# A helical minibinder against a Methanobacterium DUF2769 protein

The binder covered a patch of loops and helical segments on the DUF2769 domain-containing protein from Methanobacterium. A proline, an alanine and a leucine gave this surface a small nonpolar region, accompanied by exposed backbone groups, several acidic side chains and three arginines. Every structure and outcome described here was predicted computationally, and none was tested in the laboratory.

Target sequence: MMKFEDLKNELNKMSSSDKDKFIAELRNDCICHECPTYNNCTRKSKELLFCILGKSNCPMDERACLCPRDCSVHQKYDMKLSFYCSRGKETERRAELYTINI

Starting binder sequence: SNLSDEEKAELLDEIIEEVRSEPGVSERDRRRILRKFRELREKARRGRLRYRSLFDTYREAHRANRKLAIKISDKIGDLMEQVQ

Backbone model:
Amino acid sequence: MMKFEDLKNELNKMSSSDKDKFIAELRNDCICHECPTYNNCTRKSKELLFCILGKSNCPMDERACLCPRDCSVHQKYDMKLSFYCSRGKETERRAELYTINI
Amino acid sequence: SNLSDEEKAELLDEIIEEVRSEPGVSERDRRRILRKFRELREKARRGRLRYRSLFDTYREAHRANRKLAIKISDKIGDLMEQVQ
């Protein structure tokens, strides 16, 4: 199991081409399109991996979230949050949590 | 946006048909999941459909077969809007 900080550091080191390949491979593990919150807008735009890539450009209703209990990407990178599709990516929101604790 | 109790049951009828017809689901899983969705349909007819039981049943369907989950996820989402 890789820590999320290690993932973030590895992505920062990758060339644009290497990032594209890495993201393409993770899309195969992504279950966002299997979630009841996923909708016709996100399906048409083929958005996935909100946890890494950021919140959707579509309007989102937070109907349910599979991420914490059912997503292998979430588990693999030791992610802590939920509803990335509507609220934003892991890195951005972790920074907010540390700010609140200050 | 507001569905009647019978309209919710009709969505569950459509979900039940997808579960019944999905070739990739084991017969054991199919029987278990059908029983649960039929129970939810009866609750919907009585105005007693609740978020937790609906979501837990969807998660069981998802564990049983990901293709089935994709086919029913929009209708499940529509129902979840109605019980929140």
């Amino acid at each position: 199991m890789m820590k999320f900080e290690d993932l973030k550091n590895e992505l920062n080191k990758m060339s644009s081409s290497d990032k594209d390949k890495f993201i393409a491979e993770l899309r195969n593990d992504c279950i966002c399109h299997e979630c009841p919150t996923y909708n016709n807008c996100t399906r048409k735009s083929k958005e996935l991996l909100f946890c890494i890539l950021g919140k959707s450009n579509c309007p989102m209703d937070e109907r349910a979230c599979l991420c914490p209990r059912d997503c292998s990407v979430h588990q693999k990178y030791d992610m802590k949050l939920s509803f990335y599709c509507s609220r934003g990516k892991e890195t951005e929101r972790r920074a907010e949590l540390y700010t609140i604790n200050i | 946006s507001n569905l009647s109790d019978e309209e919710k049951a009709e969505l569950l009828d459509e979900i039940i048909e997808e579960v019944r017809s999905e070739p990739g689901v084991s017969e054991r899983d199919r029987r278990r999941i059908l029983r649960k969705f039929r129970e939810l349909r009866e609750k919907a007819r009585r105005g007693r459909l609740r978020y937790r039981s609906l979501f837990d049943t969807y998660r069981e369907a998802h564990r049983a077969n990901r293709k089935l989950a994709i086919k029913i996820s929009d209708k499940i989402g529509d129902l979840m809007e109605q019980v929140q």

The 84-residue binder met the target with its third and fourth helices. Binder residues F55, Y58, I76 and M80 covered the nonpolar region formed by target P36, A64 and L66, while binder H62, R66 and I70 converged on target E34. Further salt bridges reached target R43, R63 and D70. In each round, mutations were made in the best design so far, called the template, and the variant was compared with it.

## Round 1: R66N

The R66N variant was predicted to bind far more weakly than the starting design. In the template, R66 on helix 4 lay against target E34 and formed a salt bridge with it. Asparagine is shorter and uncharged, so it probably could not preserve that pairing, although the variant had no reliable bound structure to confirm this. R66 was retained.

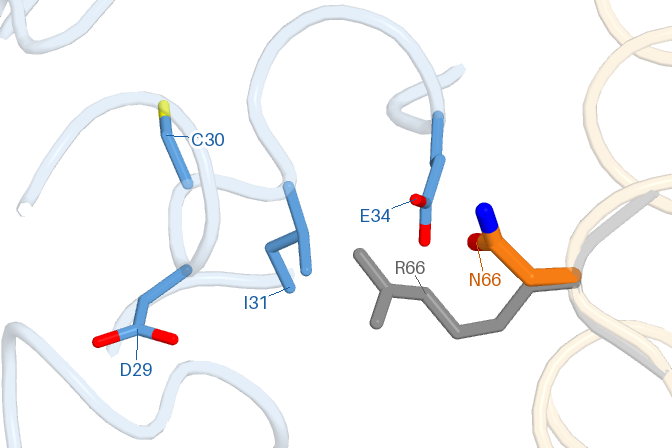
R66N overlaid on the template pose near target C30, I31 and E34, with the old side chain in gray, the new one in orange and target residues in blue. Here and below, any dashes link polar atoms that lie close in one sampled model; some don't hold up in repeat predictions, and the text doesn't count them.

## Round 2: I70F/E81K

Predicted binding was also much weaker with I70F/E81K, and the pair was dropped. On helix 4, I70 had rested against target H33 and E34, and E81 had formed a salt bridge with target R63. The variant could not be placed with confidence. Phenylalanine may have been too bulky for the site, or lysine may have repelled the arginine, but the two effects could not be separated.

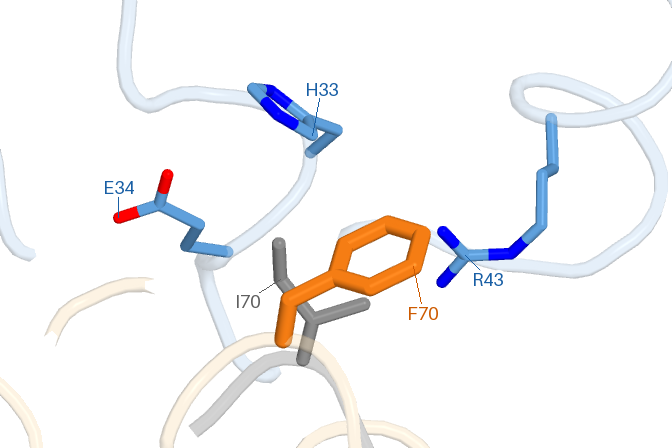
I70F beside target H33, E34 and R43.

## Round 3: D56E/S73N/E81Q

With D56E/S73N/E81Q, the design was predicted to bind more tightly. D56 on helix 3 had made no consistent contact, whereas glutamate, one methylene longer, formed a salt bridge with target R69. S73 on helix 4 had only grazed the target, but asparagine hydrogen-bonded to the backbone of target H33 and C35. Q81 gave up the salt bridge to target R63, removed a negative charge near target D61 and hydrogen-bonded to both residues.

The added reach at positions 56 and 73 was a plausible explanation, though no mutation was tested alone. All three passed into the new template.

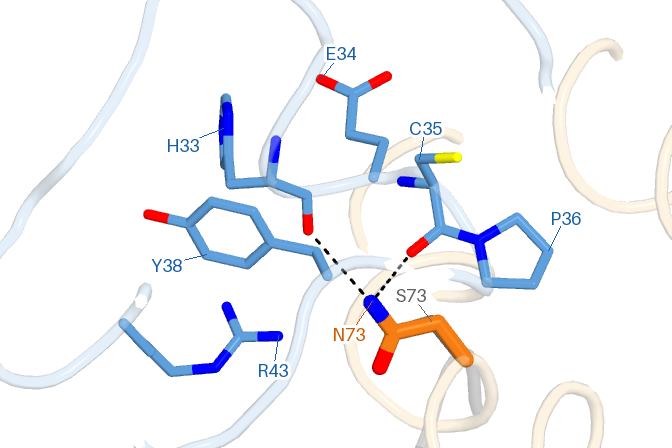
S73N with target H33, C35, P36, Y38 and R43.

## Round 4: D74E/Q81E

D74E/Q81E tightened predicted binding further and was carried forward. In the template, D74 on helix 4 only brushed the target around N39 and R43. The longer E74 lay against N39 and formed a salt bridge with R43. Restoring glutamate at position 81 exchanged the glutamine's hydrogen bonds for the original salt bridge with target R63, again close to target D61. Together, the two charge pairs appeared to outweigh that repulsion.

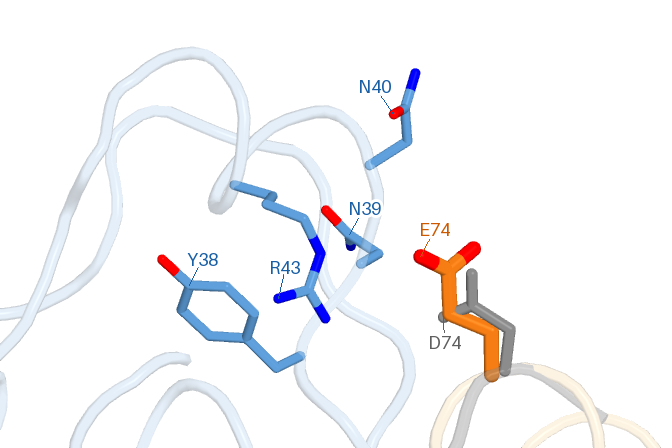
D74E facing target Y38, N39, N40 and R43.

## Round 5: N73S/E74W

The double mutant N73S/E74W was predicted to bind much more weakly. Template N73 now hydrogen-bonded to target R43 and to the backbone of target C35 and Y38, while E74 paired with the same arginine. No dependable complex emerged for the variant. Serine was probably too short for those hydrogen bonds, and tryptophan offered bulk in place of a complementary charge. The template was unchanged.

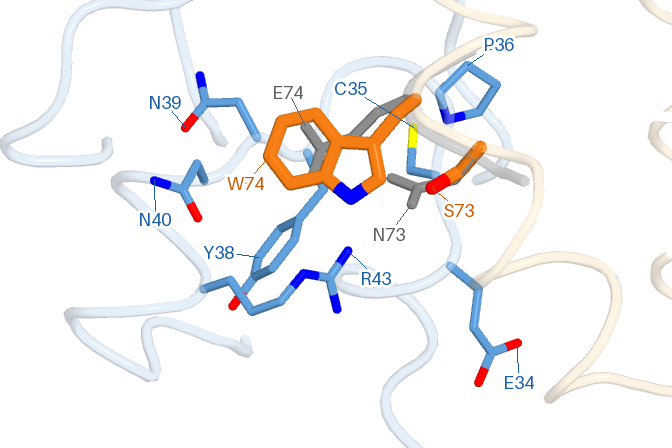
N73S/E74W superimposed on the template pose, with target C35, Y38, N39 and R43.

## Round 6: H62N/I76E

A large loss of predicted affinity followed H62N/I76E, so neither mutation was kept. H62 on helix 3 had hydrogen-bonded to target E34 and touched target L66, and I76 on helix 4 had covered target P36. The variant's binding mode was uncertain. Asparagine may have lacked the reach and surface of the histidine ring, and burying a carboxylate against proline would be expected to cost hydration without supplying a partner.

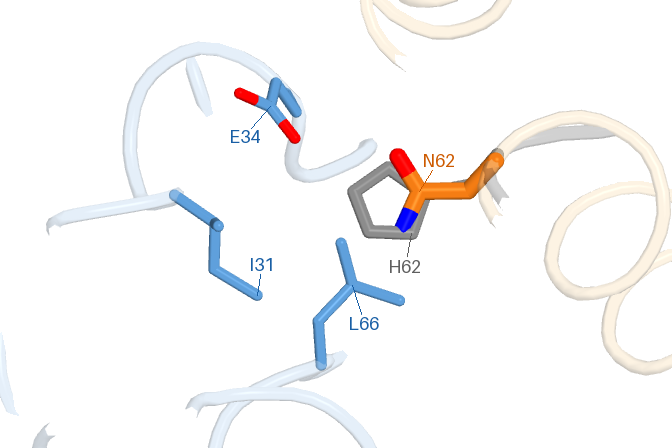
H62N placed on the template pose beside target I31, E34 and L66.

## Round 7: F55M/M80I

F55M/M80I left predicted binding about the same. On helix 3, F55 had contacted target A64 and L66, whereas methionine contacted P36 and A64. On helix 4, isoleucine at position 80 kept the contact with target P36 and exchanged A64 for R63. The salt bridge from binder E56 to target R69 was lost. The nonpolar region seemed to tolerate this rearrangement of hydrophobic side chains, but without a gain the template stayed in place.

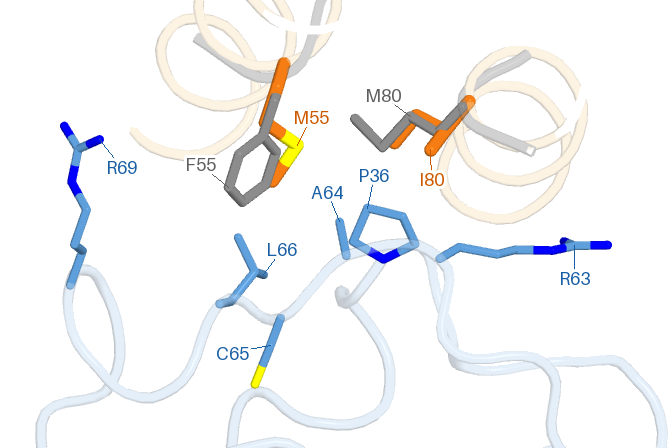
F55M/M80I around target P36, R63, A64 and L66.

## Round 8: R59Y/N73T/M80E

The R59Y/N73T/M80E variant was predicted to bind more weakly and was set aside. Tyrosine at position 59 on helix 3 lay against target A64, L66 and R69 but lacked the arginine's salt bridge to target D70. T73 touched target P36 and still hydrogen-bonded to R43, yet lost the asparagine's backbone bonds. E80 traded nonpolar contacts for a salt bridge with target R63, near the like charge of D61.

The binder also shifted. Its F55 moved from target A64 and L66 to P36 and R63, its E56 lost target R69, and its own R63 approached that arginine. Any of these changes could have contributed.

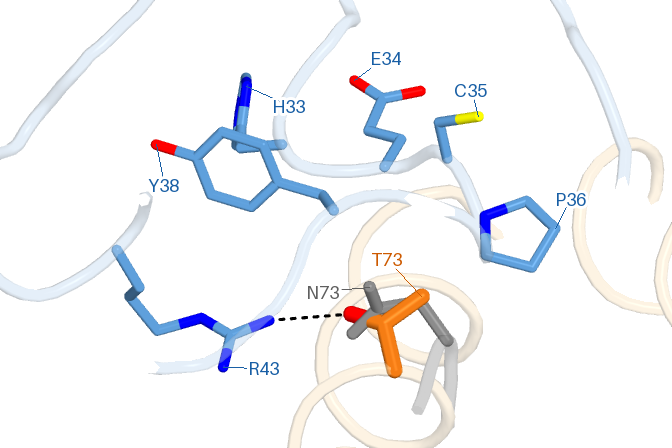
N73T among target C35, P36, Y38 and R43.

## Round 9: Y58I/H62Y

Introducing Y58I/H62Y on helix 3 weakened predicted binding sharply. Y58 had both covered target P36 and hydrogen-bonded to the backbone of target E34, a bond that an isoleucine side chain cannot make. Tyrosine at position 62 may have been too long for the histidine's place against target E34 and L66. With no trustworthy structure for the variant, both explanations remained inferences, and the template was kept.

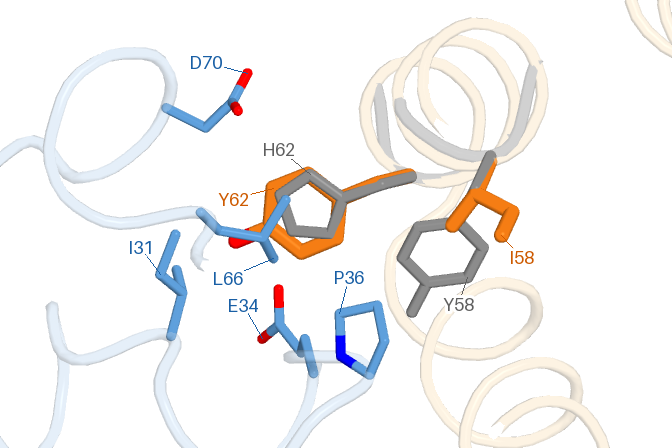
Y58I/H62Y mapped onto the template pose near target E34, P36 and L66.

## Round 10: Y51S/R66T

Y51S/R66T was predicted to bind far more weakly and was discarded. Y51 on helix 3 made only glancing contact with target R63 and A64 in this template. R66, by contrast, paired with target E34 and hydrogen-bonded to the backbone of target C30. The variant's position was unresolved, but round 1 suggested that losing the arginine could have been sufficient.

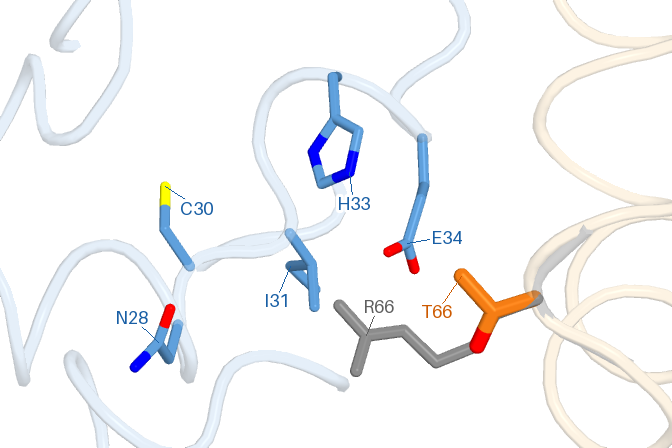
R66T overlaid on the template pose with target C30, H33 and E34.

## Round 11: N73H/E74F

Predicted affinity fell steeply with N73H/E74F, leaving the template as it was. As in round 5, both binder residues that engaged target R43 were replaced, and no convincing complex resulted. Phenylalanine could not supply the salt bridge, and histidine may have fitted the target backbone less well than the asparagine amide.

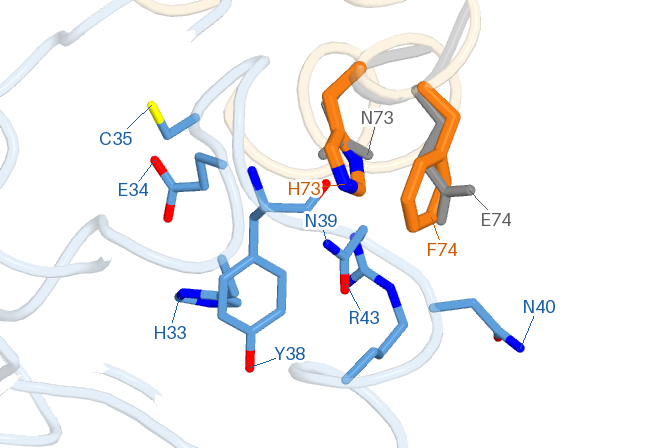
N73H/E74F on the template pose, facing target C35, Y38, N39 and R43.

## Round 12: M80L

The single mutant M80L was predicted to bind more tightly and became the template. Methionine had contacted target P36 and A64, whereas leucine contacted only P36, so the contacts did not explain the gain. One possibility was that leucine, with fewer rotatable bonds, covered the proline at a smaller entropic cost.

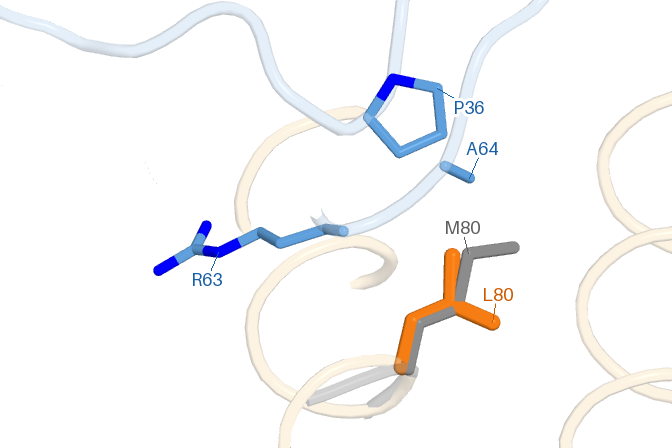
M80L next to target P36, R63 and A64.

## Round 13: E56D/E74N/D78G

With E56D/E74N/D78G, the binder was predicted to bind much more weakly, and the mutations were not retained. E56, E74 and D78 had formed salt bridges with target R69, R43 and R63, respectively. Shortening the first acid and removing the other two probably undermined all three pairings, and glycine may also have destabilized helix 4. The variant's own contacts could not be assigned.

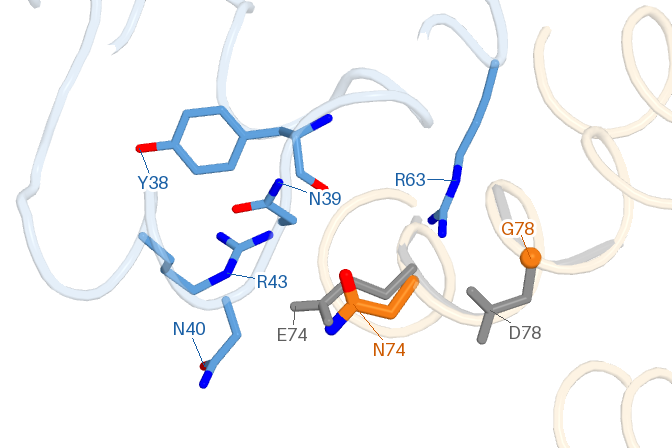
E74N and D78G superimposed on the template pose near target N39, R43 and R63.

## Round 14: F55V/A69R/D78W

F55V/A69R/D78W caused a large drop in predicted affinity and was rejected. Valine was probably too small to replace F55 against target A64 and L66, while tryptophan removed the charge that paired with target R63. Binder A69 on helix 4 had no persistent contact to lose, although arginine there might have crowded the interface. No reliable structure distinguished these possibilities.

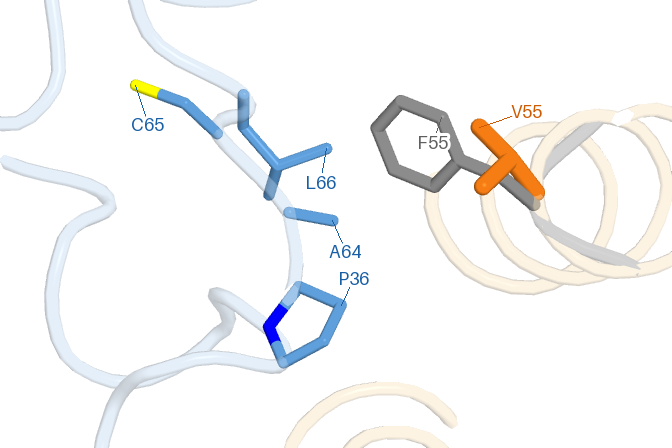
F55V placed on the template pose by target P36, A64 and L66.

## Round 15: R66S/A69R

The R66S/A69R variant was predicted to bind far more weakly, so the template stood. Serine could not reproduce the salt bridge from R66 to target E34, and the binder found no well-defined position. A new arginine about one helical turn away evidently did not compensate, though its own effect was not isolated.

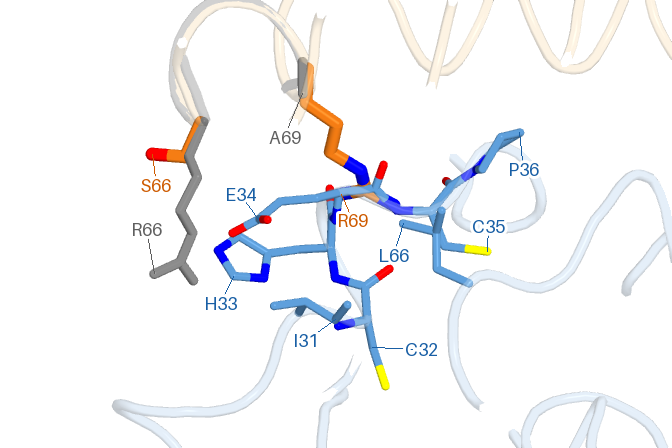
R66S/A69R mapped onto the template pose around target H33, E34 and C35.

## Round 16: H62I/N73W/G77Y

Much weaker binding was predicted for H62I/N73W/G77Y, which was also dropped. The first two mutations replaced side chains that hydrogen-bonded to target E34, R43 and the backbone of C35 and Y38. G77 on helix 4 had sat just within reach of target P36 and R63, where there may have been little room for tyrosine. The variant's bound arrangement remained uncertain.

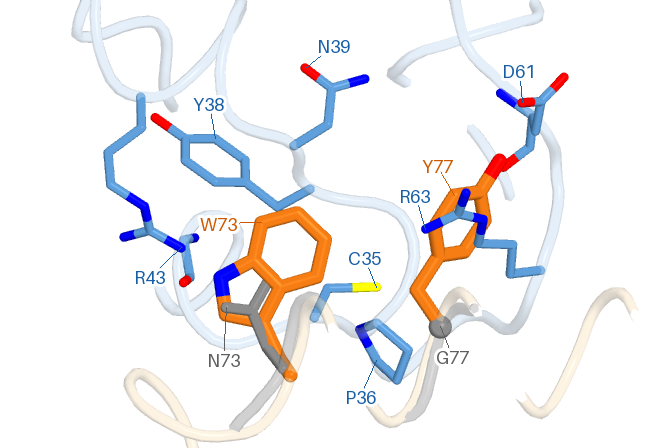
N73W and G77Y on the template pose with target C35, P36, Y38, R43 and R63.

## Round 17: R59D/G77W/E81R

R59D/G77W/E81R greatly reduced predicted affinity and was not adopted. R59 had paired with target D70, and E81 with target R63, so both charge reversals would be expected to turn attraction into repulsion. Tryptophan again put a large ring at position 77. No credible complex was available to show which change mattered most.

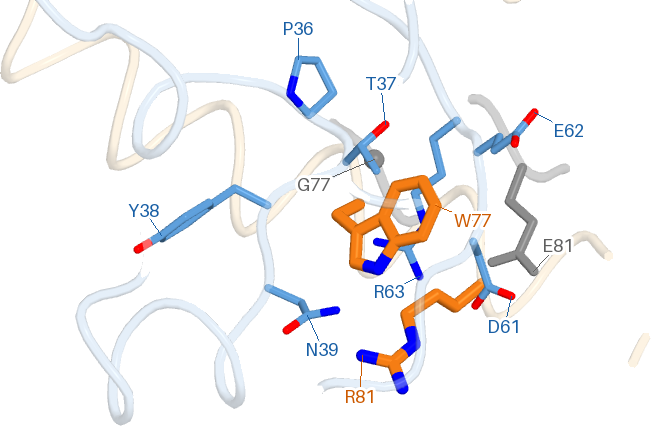
G77W and E81R overlaid on the template pose near target P36, D61 and R63.

## Round 18: Y58M/E81R

The Y58M/E81R variant was predicted to bind far more weakly than the template, which was kept. M58 contacted target P36 and L66 but lost the tyrosine's hydrogen bond to the E34 backbone. R81 hydrogen-bonded to the backbone of target R63 in place of the salt bridge.

The binder moved as well. Its Y51 left the target R63 backbone for R69 and D70, and its R52 paired with D70, while F55 lost target A64 and E56 lost target R69. The new contacts apparently did not make up for the old ones.

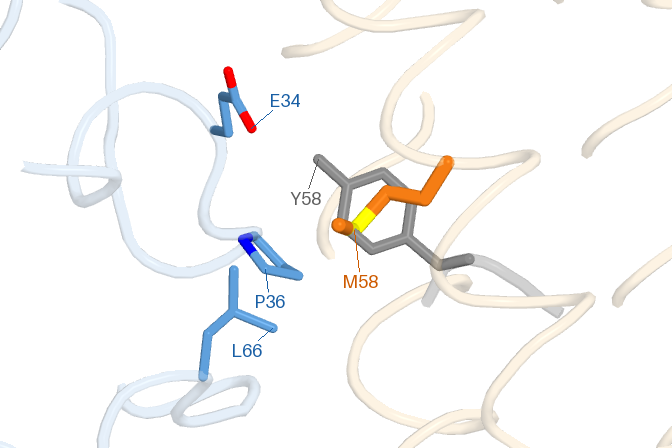
Y58M beside target E34, P36 and L66.

## The final design: D56E/S73N/D74E/M80L

The best design was the template established in round 12, which had a confidently modelled interface and was predicted to bind far more tightly than the start. It carried four mutations, since position 81 had returned to glutamate.

Final binder sequence: SNLSDEEKAELLDEIIEEVRSEPGVSERDRRRILRKFRELREKARRGRLRYRSLFETYREAHRANRKLAIKINEKIGDLLEQVQ

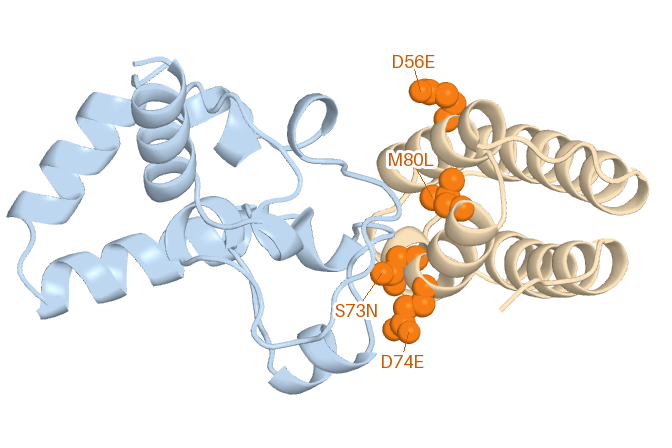
The final complex, with the target in pale blue, the binder in pale orange and side chains that differ from the start as orange spheres.

## What the predictions favored

The predictions favored a binder that surrounded target E34 with a long cation at position 66, histidine at 62, isoleucine at 70 and a tyrosine at 58 that reached the backbone. Of these, only R66 was tested alone. Over target P36, A64 and L66, they favored hydrophobic side chains at binder positions 55, 76 and 80, with leucine preferred to methionine at 80.

The polar surface was best matched by glutamates at binder positions 56 and 74 for target R69 and R43, acids at 78 and 81 for target R63, and arginine at 59 for target D70. Asparagine at 73 suited the exposed backbone of the target loop.

The changes to avoid, inferred mostly from combined mutations, were short neutral residues at 66, lost or reversed charges opposite the target's arginines, acids against target P36, and bulky rings at binder positions 73, 74 and 77.